The target is a glutaredoxin-like protein from Agaricomycetes.

Target sequence: MGLTLVMAARIPRIPRFTLFSGPNCSLCDIAKGELAKVRKTRSFQLDTINIQDKGQEQWKKKYVYWIPALHLEGKEIAKGRWDAQTVMTALAEWDKKNEQPPAPGTPPTTPQA

Starting minibinder: GEEEERDLREAAEYLRDAVRKADELIAAGDVAWLRQFRRAIGDDLKTEPGVNRRVLLRLRRRVVAALAAQ

In silico complex, binder last:
């Protein structure tokens, strides 16, 4: 039986975004393209809420003038016009704030002083 | 005028935010956002009464004028 490498790393938590959008929203289409750019380098889950749907009235009240709006793990990180850099910055801050441990065996990237 | 300022003060907070956002969009000349904004105002006018409705009607006039000036 082969020795299972003790690289049994904690599975990194996959961030979950919620995109608040609506019908006939060209800026929302642009935002979806920006999220696709981020996905080339970082996995994430994406839920989309159409704020005009029945049952979404609380979000419509909050965001009708601000779509596209974006939440990361339930926290608003962007609204209006934003881009891939906005999203990457928020992910970096979310990682630091949650103090995610590095996977076992991840080499240090910073030389020691 | 004073009537507009009173209406804005009495209106729901999200509408005060919308007025401020319209100022930004008009100053920036962002036509795509102004068109989206106009559509949102029209939707709200279907359901909003009273002071909120008056604020929305004035906001629509401002946005329509801004789009016409582009």

All structures and binding effects here are computed, not measured.

Q: What does W33N+F37Y+I41V do in the binder's third helix?

A: It is predicted to weaken binding. Trp33 lies against target Leu27, Gly80 and Arg81, while Phe37 and Ile41 meet target Tyr65. The variant has no reliable placement, perhaps because Asn and Val offer less nonpolar surface.

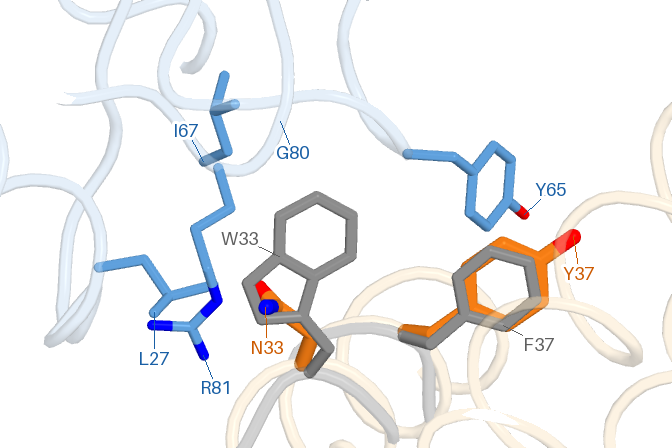
W33N and F37Y, overlaid on the earlier pose near target Leu27, Tyr65 and Arg81, with old side chains gray, new ones orange and target residues blue. In every panel, a dashed line is a polar contact in that particular model; the description keeps to bonds found in a majority of the models.

Q: How does A32E+A40V+E48A fare?

A: The trio is predicted to be deleterious, leaving the pose uncertain. In the third helix, Ala32 only grazes target Ser26, whereas Ala40 nestles against target Val64 and Tyr65. Loop residue Glu48 has no lasting contact. Branched Val may crowd position 40, though this round cannot isolate it.

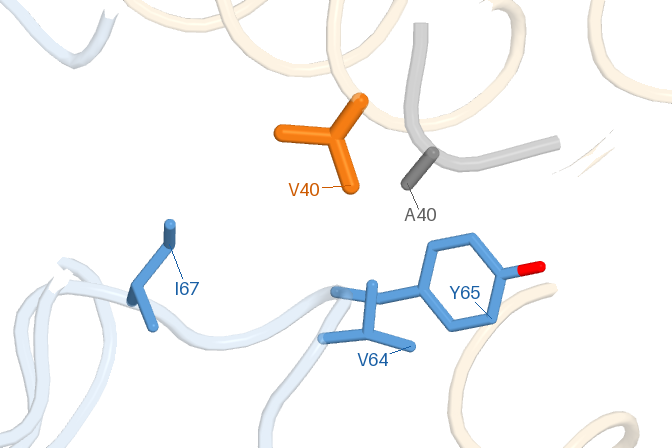
A40V beside target Val64, Tyr65 and Ile67.

Q: And Y14E+L15V+A40D?

A: Binding is predicted to weaken sharply, with no dependable pose. Tyr14 and Leu15, in the second helix, join Ala40 around target Tyr65, and Tyr14 also touches target Lys61. Carboxylates are costly to bury and probably suit this aromatic patch poorly.

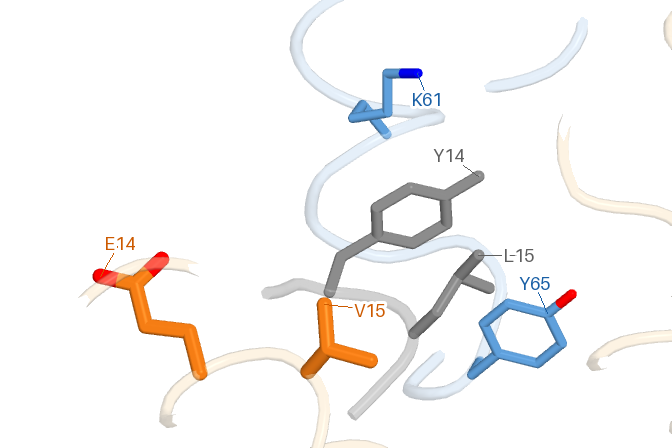
Y14E and L15V, overlaid on the earlier pose near target Lys61 and Tyr65.

Q: What about Y14R alone?

A: This change is predicted to be deleterious, and the binder's placement becomes doubtful. Arg removes the ring that rests against target Lys61 and Tyr65, and may bring an unwelcome positive charge near that lysine.

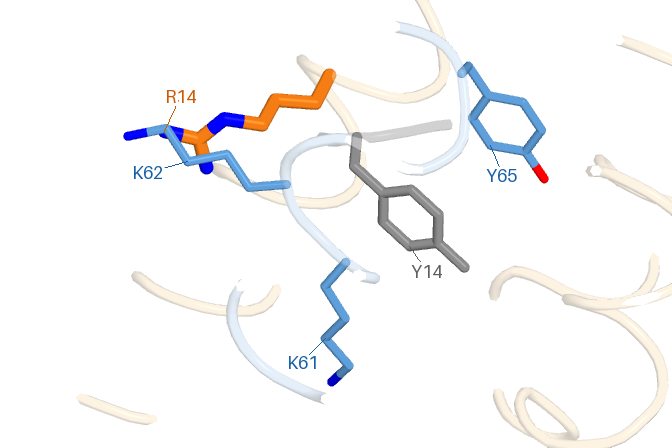
Y14R near target Lys61, Lys62 and Tyr65.

Q: What happens with Q36Y, in the third helix?

A: Weaker binding is predicted. Gln36 contacts target Cys25 and Leu27 and hydrogen-bonds to the backbone of target Ile67. With Tyr, no clear pose emerges, so the ring may fit poorly among its present neighbors.

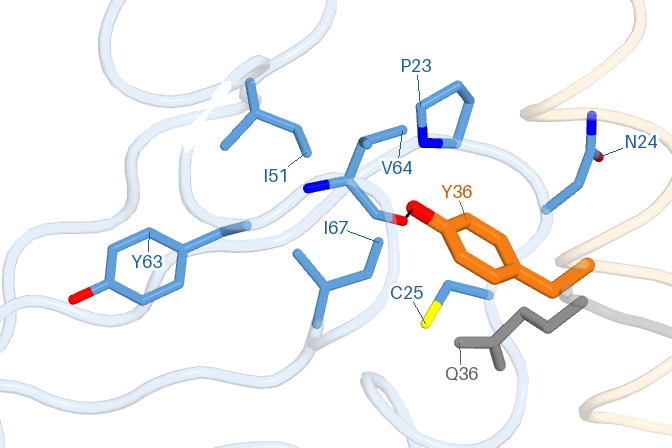
Q36Y with target Cys25, Val64 and Ile67.

Q: How does F37M+R39K+I41L compare?

A: It too is predicted to be deleterious. Phe37 and Ile41 flank target Tyr65, and Arg39, on the same helix, hydrogen-bonds to the backbone of target Asn24. The replacements keep the general chemistry, yet the pose is unresolved, suggesting that shape matters as well.

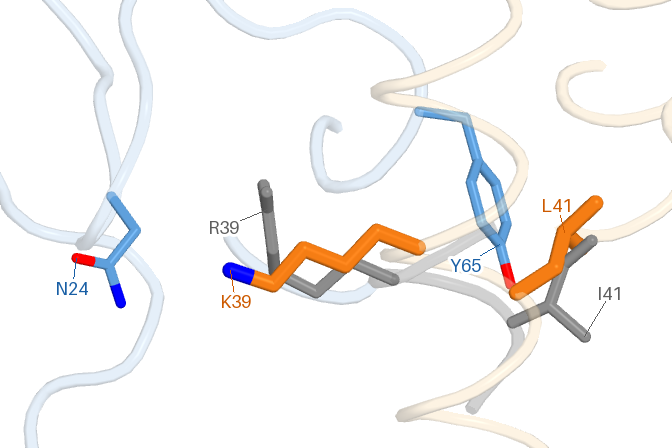
R39K and I41L near target Asn24 and Tyr65.

Q: What comes of A28R+W33M+Q36Y?

A: This combination is predicted to strengthen binding greatly and becomes the incumbent, the best design so far. The pose shifts. Met33 lies along target Cys25, Ser26 and Leu27, giving up the tryptophan's contacts with target Gly80 and Arg81. Tyr36 settles against target Val64 and Ile67 and hydrogen-bonds to the Val64 backbone.

In the second helix, Arg28 reaches target Arg81 despite their like charges, where Ala had no stable contact. The binder's Asp30, in a loop, loses its salt bridge to that arginine. Since Q36Y alone scored poorly, its value apparently depends on its companions. Perhaps the slimmer Met lets the helix reseat.

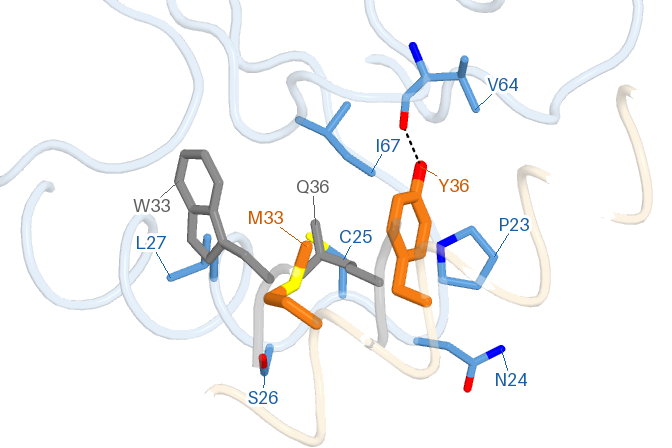
W33M and Q36Y among target Cys25, Ser26, Leu27, Val64 and Ile67.

Q: What does D17M+I41M+E48R do to this incumbent?

A: It is predicted to be strongly deleterious. Asp17, in the second helix, touches target Trp66, Ile41 touches target Tyr65, and Glu48 has no regular partner. Without a trustworthy new pose, the contacts cannot say which change is responsible.

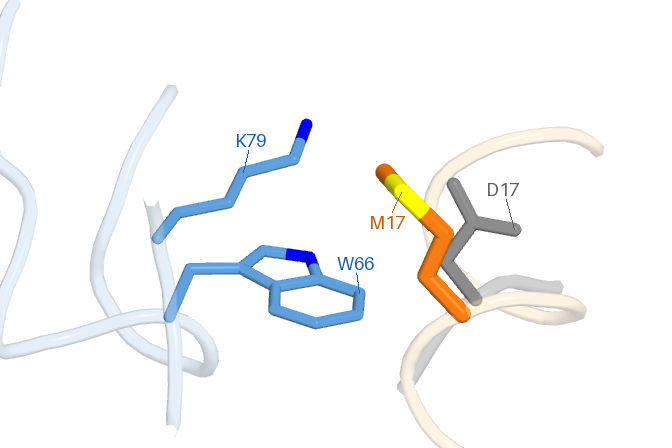
D17M near target Trp66 and Lys79.

Q: And A18E+Y36E+R39H?

A: Binding is predicted to weaken greatly, and no convincing pose remains. Ala18, in the second helix, sits against target Tyr65, and Tyr36 covers target Val64 and Ile67. Both plausibly make poor homes for a carboxylate. Arg39 only skims target Asn24 in the incumbent.

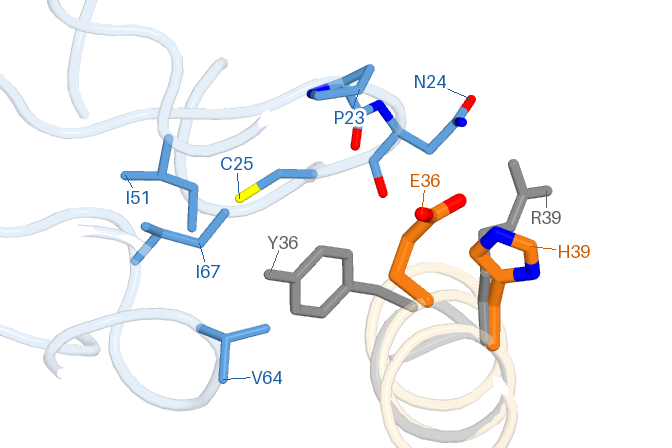
Y36E and R39H, overlaid on the earlier pose near target Asn24, Val64 and Ile67.

Q: What is the effect of K21N, in the second helix?

A: The change is predicted to be beneficial and is carried forward. Lys21 hydrogen-bonds to the backbone of target Tyr65 and Ile67 while leaning on target Trp66. Asn keeps the Tyr65 bond and the Trp66 contact but drops the Ile67 bond, so the contacts do not explain the gain.

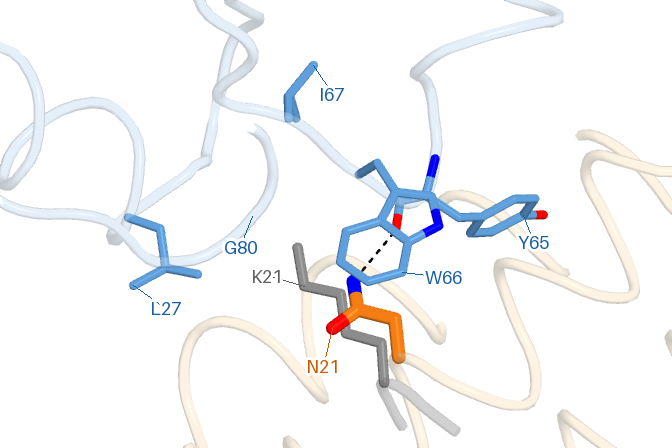
K21N beside target Tyr65, Trp66 and Ile67.

Q: What about N21E at the same position?

A: A large loss of binding is predicted, with no settled pose. Asn can donate a hydrogen bond to the backbone carbonyl of target Tyr65. Charged Glu cannot, and would probably be repelled by that oxygen.

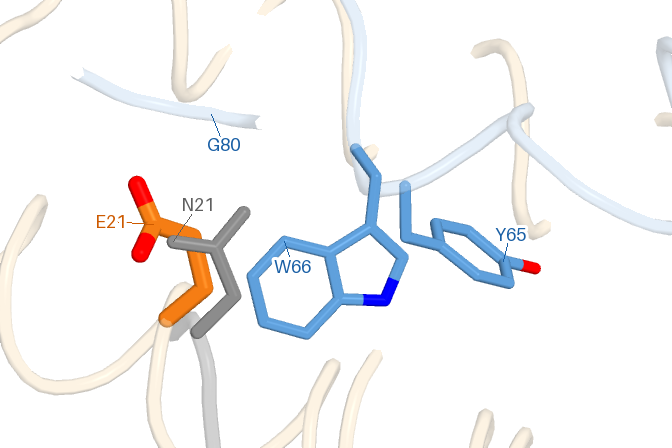
N21E near target Tyr65, Trp66 and Gly80.

Q: How does Y14R+N21R+R28A turn out?

A: It is predicted to be neutral, so the incumbent stays. Arg21 adds a backbone hydrogen bond to target Ile67 and a contact with target Gly80. Meanwhile Arg14 loses target Tyr65 and sits near the like-charged target Lys61, Ala28 hardly reaches target Arg81, and Met33 leaves target Ser26. Gains and losses may cancel.

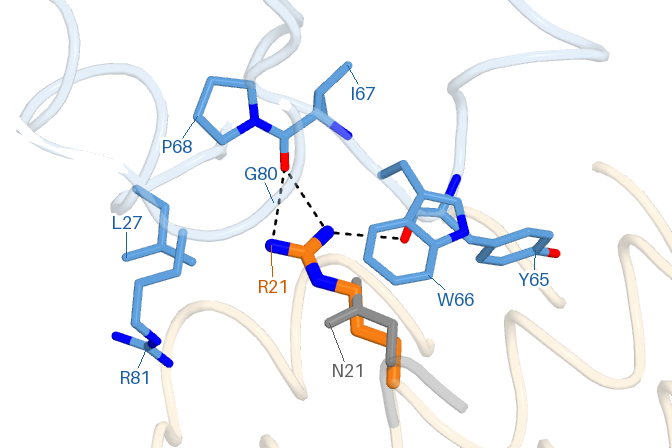
N21R among target Tyr65, Trp66, Ile67 and Gly80.

Q: What does M33N+Y36F+D44Y bring?

A: The set is predicted to be highly deleterious, and its pose is unclear. Asn shortens the nonpolar side chain covering target Cys25 and Leu27. Phe lacks the hydroxyl for bonding to target Val64's backbone. Tyr displaces Asp44, the third helix's hydrogen-bond partner for target Tyr65. Any of these could contribute.

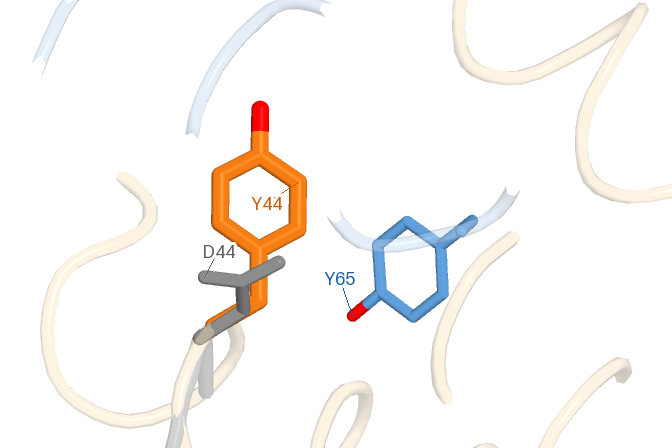
D44Y, overlaid on the earlier pose beside target Tyr65.

Q: And N21R by itself?

A: It is predicted to strengthen binding, giving a new incumbent. Arg keeps the asparagine's contacts with target Tyr65 and Trp66, adds the bond to target Ile67's backbone and reaches target Gly80. Its long chain and broad hydrogen-bond-donating tip seem well matched to this loop. Elsewhere, Asp30 regains its salt bridge with target Arg81, while Met33 leaves target Ser26. In the earlier trio, Y14R+R28A evidently offset this benefit.

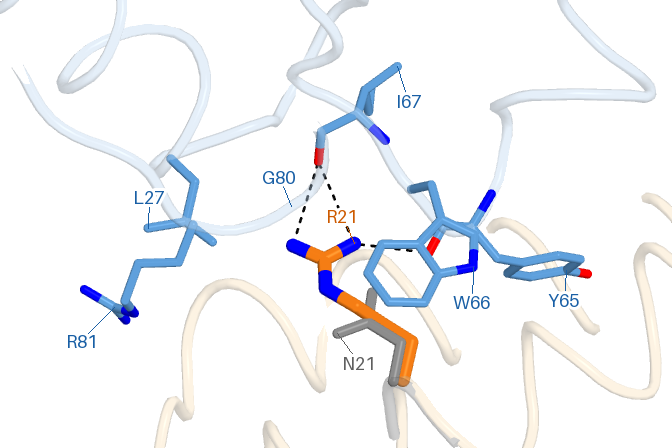
N21R with target Tyr65, Trp66, Ile67, Gly80 and Arg81.

Q: What happens with F37W?

A: Binding is predicted to weaken markedly. Trp still meets target Tyr65, but Tyr14 loses target Lys61 and Val64. Asp30 trades its salt bridge for a hydrogen bond to target Ser26, which Met33 also touches again. The larger ring seems to nudge the binder out of place.

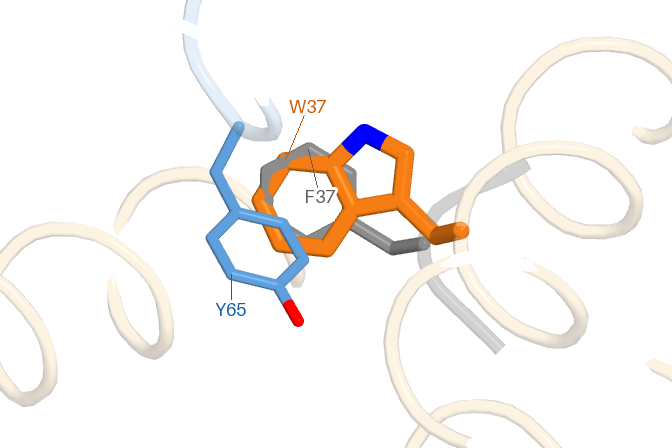
F37W beside target Tyr65.

Q: How does R21Y fare?

A: It is predicted to be strongly deleterious. Tyr contacts target Tyr65, Trp66 and Gly80 but makes none of the arginine's backbone hydrogen bonds. The rigid ring probably cannot aim its hydroxyl at those carbonyls.

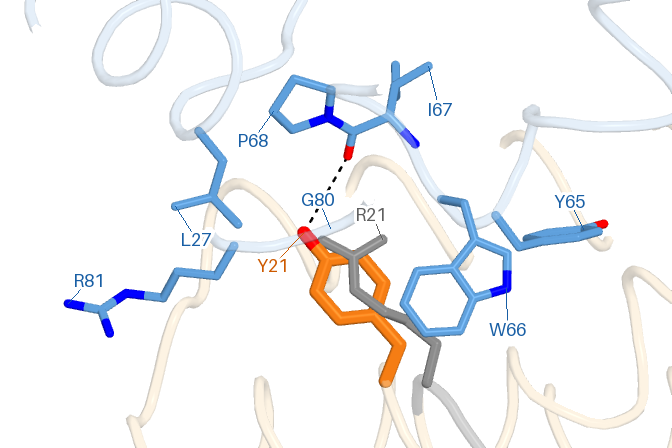
R21Y among target Tyr65, Trp66, Ile67 and Gly80.

Q: What about F37Q?

A: Much weaker binding is predicted. Where Phe presses against target Tyr65, Gln only brushes it, and Met33's renewed contact with target Ser26 does not compensate. Together with F37W, this suggests that the position needs both nonpolar surface and a close match in size.

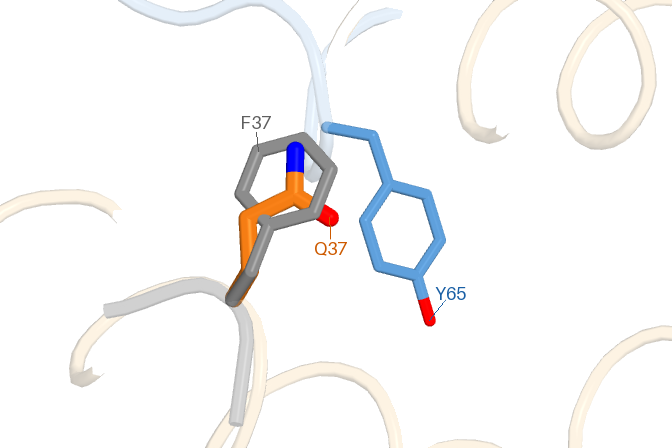
F37Q beside target Tyr65.

Q: What does A32L do?

A: This change is predicted to be deleterious. Like Ala, Leu makes only glancing contact with target Ser26, and Asp30 loses its salt bridge to target Arg81. The extra bulk appears to add little while disturbing the adjoining binder loop.

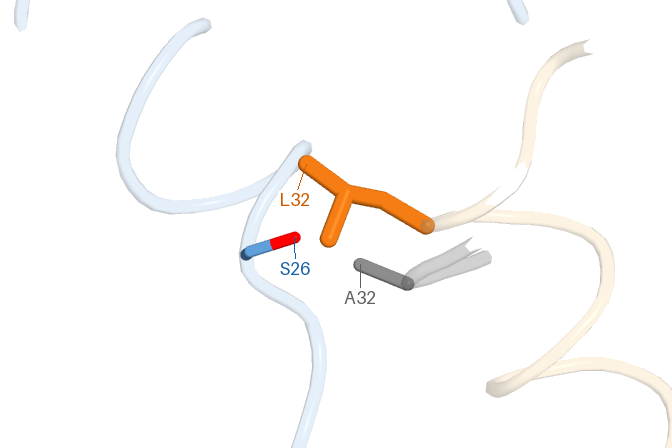
A32L near target Ser26.

The best design carries K21R+A28R+W33M+Q36Y. It has a confidently modelled interface and is predicted to bind far more strongly than the start.

Final sequence: GEEEERDLREAAEYLRDAVRRADELIARGDVAMLRYFRRAIGDDLKTEPGVNRRVLLRLRRRVVAALAAQ

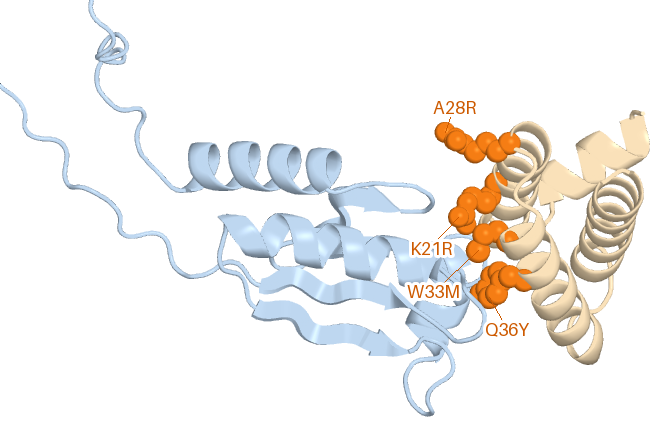
The whole final complex, with the target pale blue, the binder pale orange and side chains that differ from the start as orange spheres.

The predictions favor a binder that closely surrounds target Tyr65, using aromatic Tyr14 and Phe37, small Ala18 and Ala40, nonpolar Ile41 and hydrogen-bonding Asp44. At binder position 21, they favor a side chain that donates hydrogen bonds to the target backbone while resting on target Trp66, with Arg the best tried. Met33 over target Cys25 and Leu27, Tyr36 against target Val64 and Ile67, and Arg28 beside target Arg81 are supported only as a set. The salt bridge from Asp30 to target Arg81 may help, although the largest predicted gain came without it.

The predictions disfavor Glu or Tyr at binder position 21, Trp or Gln at 37, Leu at 32, and either Y14R or Q36Y alone in the starting design. New acidic side chains at 14, 18, 36 and 40 also look unpromising, though each was tried only alongside other changes.